Engineer: What surface does this nanobody cover?

Analyst: A patch made mostly of loops, edged by helices, on a Knr4/Smi1-like domain-containing protein from the Rhizobium/Agrobacterium group. Every structure and outcome here is computed, with no binding measurements behind it.

Engineer: The target sequence is: MALYGDLLQDARTASIMEKLTPVSAEHLAALEKQFEGIPADYVVFLQDLGAGAVGDDHYMLYGGLLTPGEIFDDTPPEFSDLLLFGDDFQGWSQAFDPASWSVVEIDSTDMSVRTIAPSFEAFIRGKVRELLQ

The starting nanobody is: EVQLVESGGGQVETGGSLRLSCQASGSTSDLFMEAWFRQRPGKEREFVATIVVENGRQTYGSSVKGRFTISRDNAKSTVYLQMNSLKPEDTAVYYCYAMGYSSKSWGQGTQVTVSS

Folding the sequences together gives this model.
Amino acid sequence: MALYGDLLQDARTASIMEKLTPVSAEHLAALEKQFEGIPADYVVFLQDLGAGAVGDDHYMLYGGLLTPGEIFDDTPPEFSDLLLFGDDFQGWSQAFDPASWSVVEIDSTDMSVRTIAPSFEAFIRGKVRELLQ
Amino acid sequence: EVQLVESGGGQVETGGSLRLSCQASGSTSDLFMEAWFRQRPGKEREFVATIVVENGRQTYGSSVKGRFTISRDNAKSTVYLQMNSLKPEDTAVYYCYAMGYSSKSWGQGTQVTVSS
């Protein structure tokens, strides 16, 4: 059974996912080559559901991983290894900490970072539950 | 890195049409998706339309579906938003957005004003 098959089978969650576009096998292979250890649950999500807008206008899931230097002007050295995968358009970004591949949230106003989920699957399923309310 | 420049904004009467353009430059081979967003007075930025670079798939926000059309000229790296049957509630600053596999960018925005 596909990891996220339930999200595509339920009409309400499928609607939340309808603006996503699957990432091609070629780009997923490049992503996996670039980031050794990248979590399978994240790659499978990009493969099977895709990248783009989650919900109508609430969250943007990137087509790959960005570094803080590509996003922020002044990144504290202790956060330079974070790998950003999305943002909520409100100044909050989500990233992997590659030491554990847990999900952290970055507040762009003060550059504070906190762990918010143990995995991408936990994060994205939490986001879906939030959007169904 | 990708730089975006919008153009084509202006004032138009209710029921009129307007076409926005967004020229992308820089690392345009990295692009995955381009989109239009808008910000109405006193409101948060909201989604209008997307186009996927590889396959041309388009999606639209419910308030504009059937009235607006997004398109892309791949040779020019330019995305367009054709806006028909304009209403006063379409008045907003319209922003071009580009998302690549390793980058994202916003344009500076172009004002659209629809008068009654």

Numbering runs sequentially along each chain, with no antibody scheme. What does R57K in CDR2 do?

Analyst: Predicted binding is stronger, making this the current lead. Like arginine, lysine hydrogen-bonds to the target's backbone at Glu18 and Leu20. The bond to target Thr21 disappears, as does binder Phe32's contact with target Val23, so the contacts don't explain the gain.

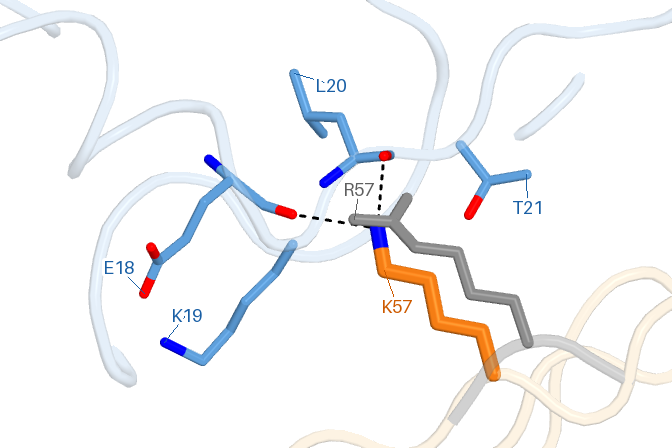
R57K beside target Glu18, Lys19, Leu20 and Thr21, with the old side chain gray, the new one orange and target residues blue. Dashes in these pictures mark polar contacts in a single prediction; the discussion ignores those that don't recur across predictions.

Engineer: What about M99L with S102K in CDR3?

Analyst: The pair is predicted to stabilize the complex and becomes the current lead. Leucine keeps methionine's contacts with target Met60 and Tyr62, perhaps filling that hydrophobic spot with less flexibility. Lys102, like the serine, only grazes the target. Neither replacement can be credited alone.

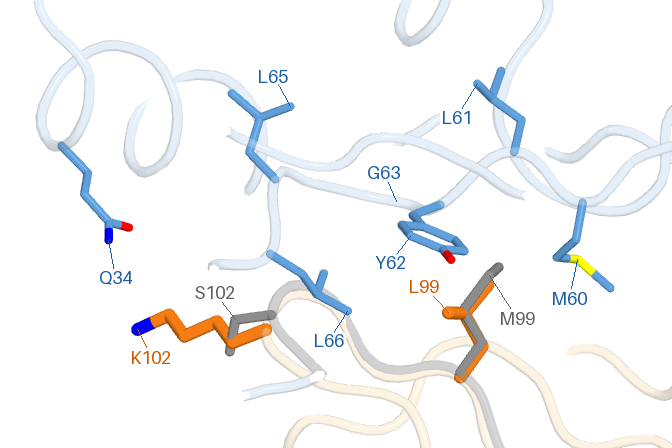
M99L and S102K near target Gln34, Met60, Tyr62 and Leu66.

Engineer: And M33F with S103G?

Analyst: This is a far poorer predicted binder, with no reliable placement on the target. Met33 in CDR1 rests against target Met60, where a rigid ring may not fit. Ser103 in CDR3 only brushes target Leu66, but glycine could loosen the loop.

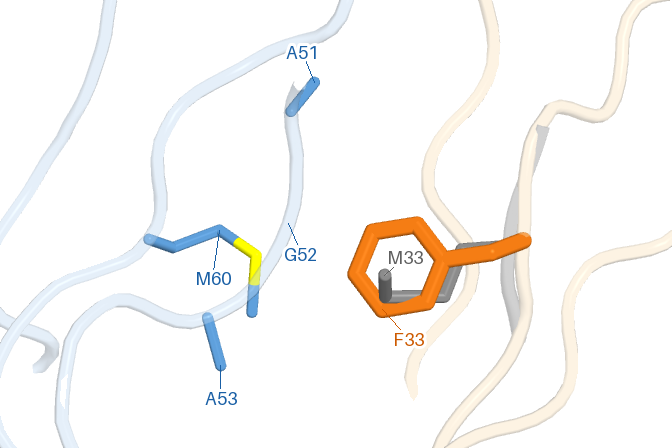
M33F beside target Ala51, Gly52, Ala53 and Met60.

Engineer: How does L99Y with K102G fare?

Analyst: Predicted binding is much weaker, and the docking is uncertain. Tyrosine may be too large for leucine's place against target Met60 and Tyr62. Glycine removes little contact at 102, though it could make CDR3 floppier.

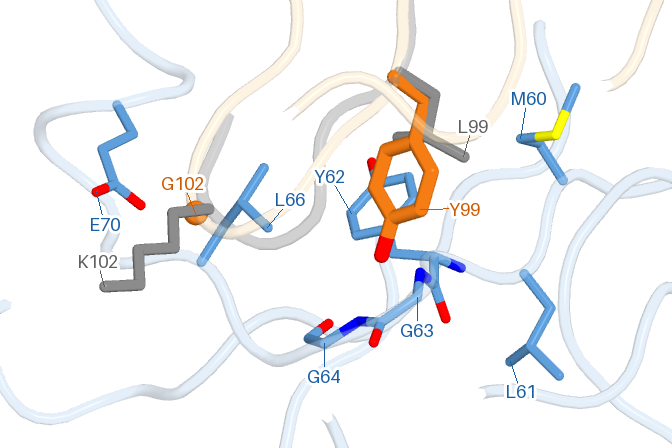
L99Y and K102G, laid onto the earlier design's pose, near target Met60, Tyr62, Leu66 and Glu70.

Engineer: What happens with K104G?

Analyst: It is predicted to destabilize the complex severely, leaving no dependable pose. Lys104 in CDR3 lies along target Tyr62, Leu66 and Ile71, hydrogen-bonds to that tyrosine and forms a salt bridge with target Asp87. Glycine offers neither the long carbon chain nor the charged tip, which probably explains the loss.

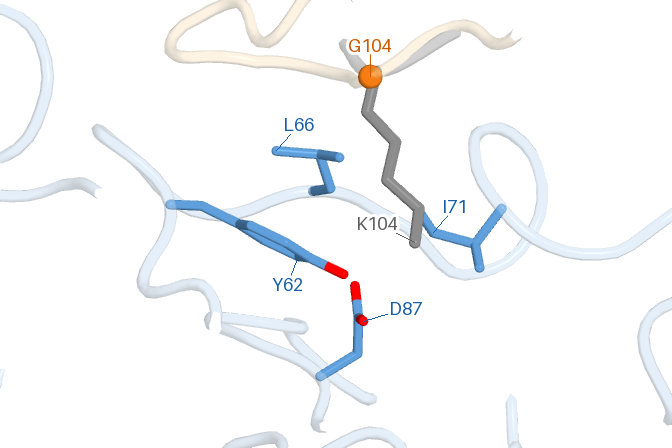
K104G, laid onto the earlier design's pose, with target Tyr62, Leu66, Ile71 and Asp87.

Engineer: And Y101D with S103I?

Analyst: Together they are predicted to diminish binding sharply, and the nanobody's position becomes unclear. Tyr101 in CDR3 leans on target His27 and Gly63, a surface that a short, charged aspartate would struggle to cover. Isoleucine's bulk at 103 may also contribute.

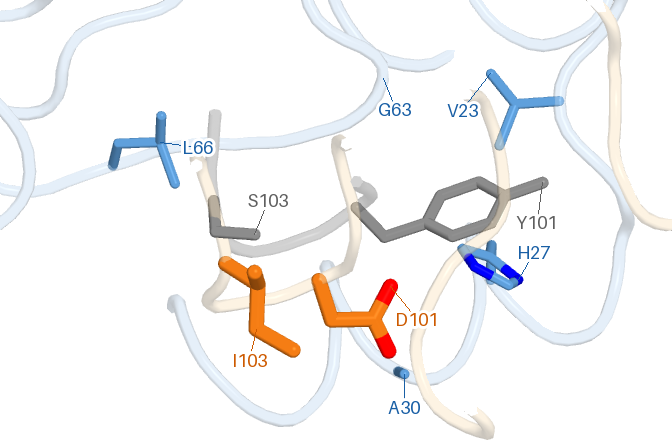
Y101D and S103I near target Val23, His27, Gly63 and Leu66.

Engineer: What about Y101Q with S103L?

Analyst: Predicted binding is again far weaker, with no trustworthy pose. Glutamine is neutral, so charge alone seems unlikely to explain both results. Losing the ring against target His27 might, but both designs also put a hydrophobic side chain at 103.

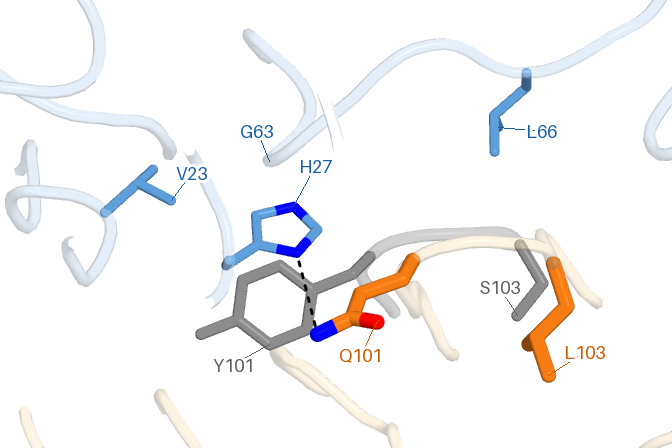
Y101Q and S103L near target Val23, His27, Gly63 and Leu66.

Engineer: What comes of V52Y with K102V?

Analyst: It is a poorer predicted binder than the current lead. Tyr52 in CDR2 keeps valine's contact with target Thr21, reaches target Gly52 and hydrogen-bonds to the target's backbone at Lys19 and Ala53. Val102 stays peripheral, losing a faint contact with target Gln34. The contacts don't account for the decline, and adding them evidently guarantees nothing.

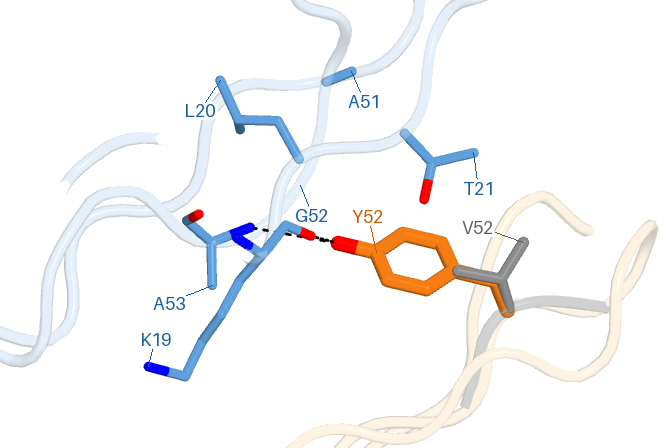
V52Y among target Lys19, Thr21, Gly52 and Ala53.

Engineer: And F32V with K57Q?

Analyst: These are predicted to destabilize the complex greatly, and no clear binding mode emerges. Phe32 in CDR1 covers target Thr21 and Ala51, which valine may be too small to do. Glutamine lacks the positive charge that likely suits the target's backbone carbonyls at Glu18 and Leu20.

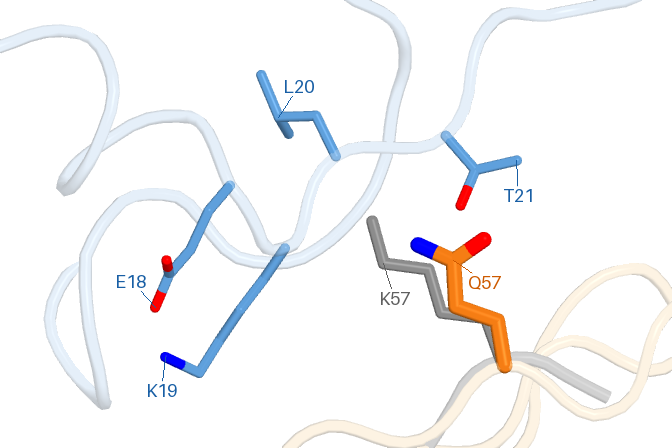
K57Q, laid onto the earlier design's pose, beside target Glu18, Lys19, Leu20 and Thr21.

Engineer: What does T59S do?

Analyst: Predicted binding is essentially unchanged, so the current lead keeps Thr59. Both side chains at this CDR2 position touch target Lys19, suggesting that threonine's extra methyl group matters little.

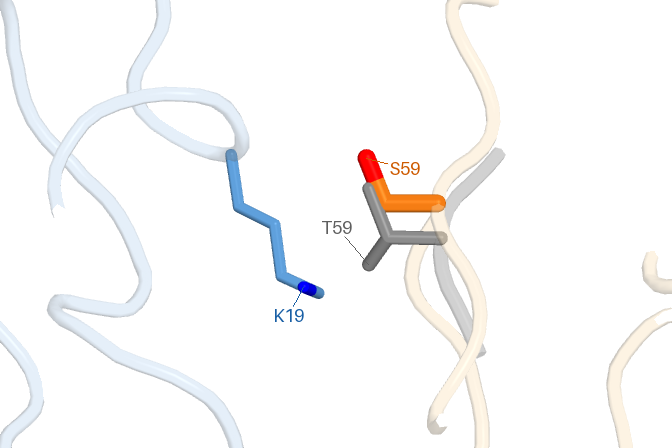
T59S beside target Lys19.

Engineer: How about E34M with S103D?

Analyst: The combination is predicted to boost binding and becomes the current lead. Position 34 in CDR1 has no lasting target contact before or after, and Asp103 skims target Leu66 just as serine does. Contacts offer no explanation, though methionine might help indirectly by supporting the nanobody's loops.

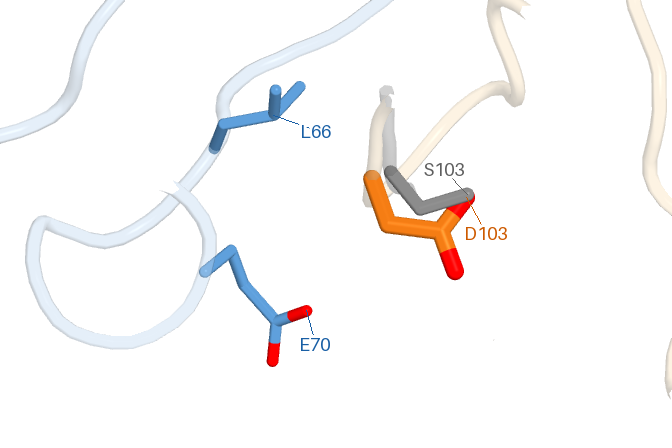
S103D near target Leu66 and Glu70.

Engineer: And F32E with L99I?

Analyst: The result is a much poorer predicted binder that cannot be placed with confidence. Glutamate brings charge to where the ring meets target Thr21 and Ala51. Isoleucine branches closer to the backbone than leucine and may fit badly against target Met60 and Tyr62. Either could be responsible.

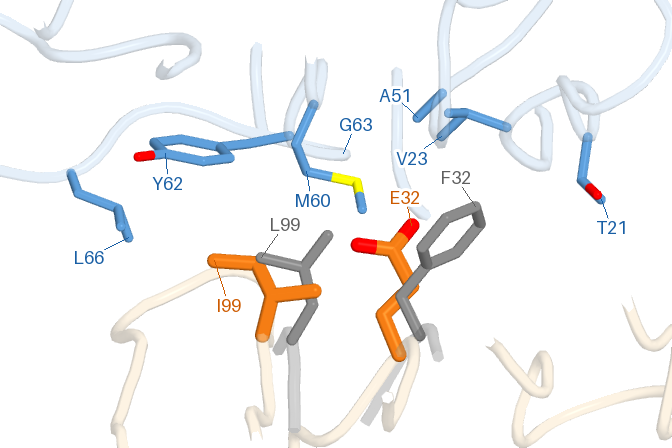
F32E and L99I near target Thr21, Ala51, Met60 and Tyr62.

Engineer: What about K104V?

Analyst: Predicted binding is far weaker. Valine keeps the contact with target Leu66 but loses Tyr62, Ile71 and the salt bridge to Asp87. Binder Asp103 gains a contact with target Glu70, without making up the difference. As with glycine, the likely problem is missing reach and charge.

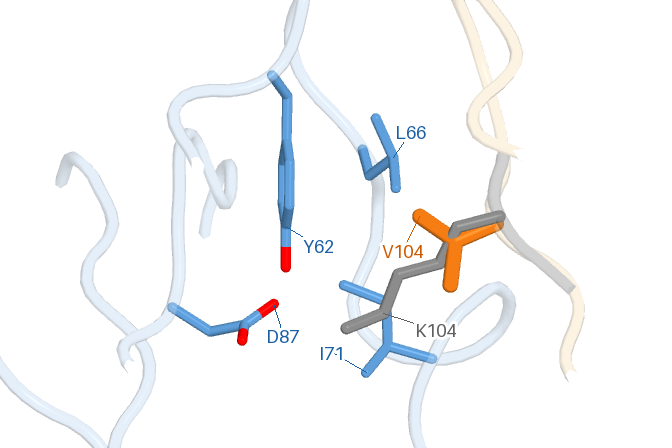
K104V with target Tyr62, Leu66, Ile71 and Asp87.

Engineer: How does K57D with Y101V turn out?

Analyst: It is predicted to diminish binding drastically, leaving the pose unresolved. Aspartate cannot donate lysine's hydrogen bonds to the backbone of target Glu18 and Leu20, and valine has no ring to lay against target His27 and Gly63. The two effects can't be separated.

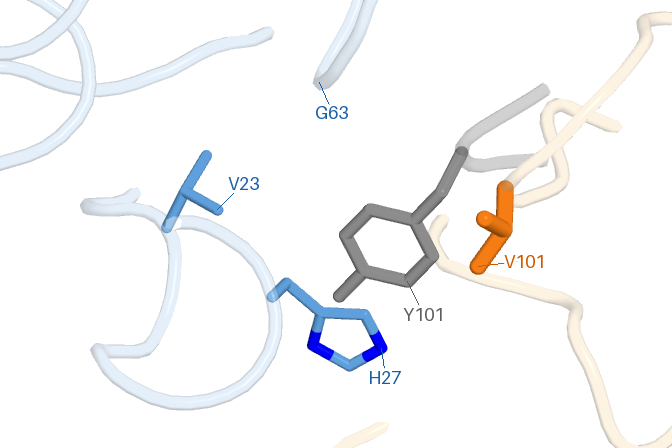
Y101V, laid onto the earlier design's pose, near target Val23, His27 and Gly63.

Engineer: And L99N with D103Y?

Analyst: This design is predicted to destabilize the complex markedly. Asn99 still meets target Tyr62 and adds a hydrogen bond to the backbone of target Gly63, but it loses target Met60, plausibly a bad trade for hydrophobic contact. Tyr103, despite its size, only brushes target Leu66.

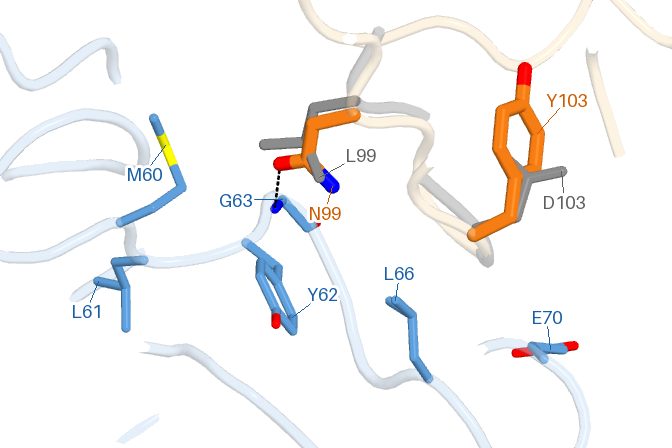
L99N and D103Y near target Met60, Tyr62, Gly63 and Leu66.

Engineer: What about K102S with D103S?

Analyst: Predicted binding stays about level, and the current lead is retained. Both positions remain at the fringe, near target Leu66. Restoring the serines costs so little that the earlier paired gains may owe more to Leu99 and Met34, although neither is tested alone.

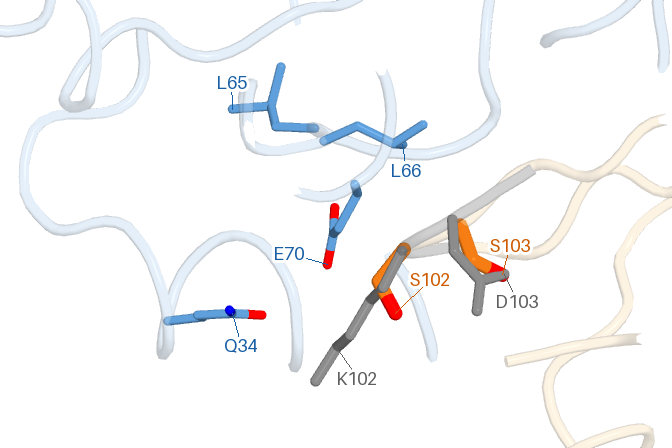
K102S and D103S near target Gln34, Leu65, Leu66 and Glu70.

Engineer: Which design is best overall?

Analyst: The one carrying E34M, R57K, M99L, S102K and S103D. Its predicted binding is far stronger than the starting nanobody's, though the modelled interface is only moderately certain.

Its sequence is: EVQLVESGGGQVETGGSLRLSCQASGSTSDLFMMAWFRQRPGKEREFVATIVVENGKQTYGSSVKGRFTISRDNAKSTVYLQMNSLKPEDTAVYYCYALGYKDKSWGQGTQVTVSS

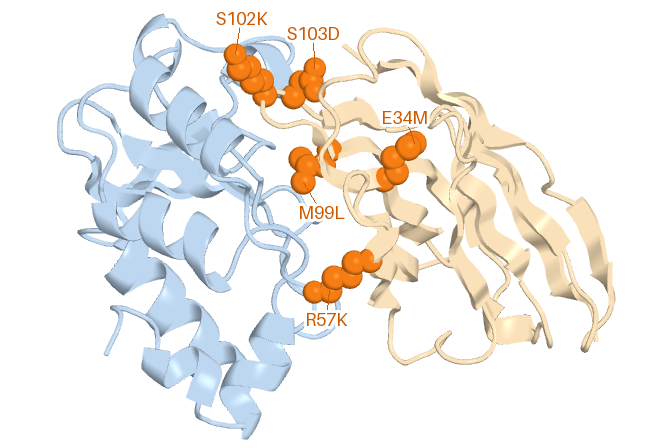
The final complex, with the target pale blue, the binder pale orange and side chains that differ from the start as orange spheres.

Engineer: So what does this target want from a binder?

Analyst: The predictions most clearly favor a long, positive side chain at binder 104, crossing target Tyr62, Leu66 and Ile71 to reach Asp87. They also favor lysine over arginine at 57, facing the target backbone at Glu18 and Leu20.

Paired replacements suggest, less firmly, leucine at binder 99 and methionine at 33 against target Met60, and aromatic rings at 32 and 101 against target Thr21 and His27 respectively. Binder Tyr97 and framework Phe37 and Phe47 also contact the target, but go untested. Positions 59, 102 and 103 accept serine.

The predictions argue against shortening Lys104 and, more tentatively, against removing those rings, losing the positive charge at 57, adding bulk at 33 or 52, or putting polar, aromatic or beta-branched side chains at 99.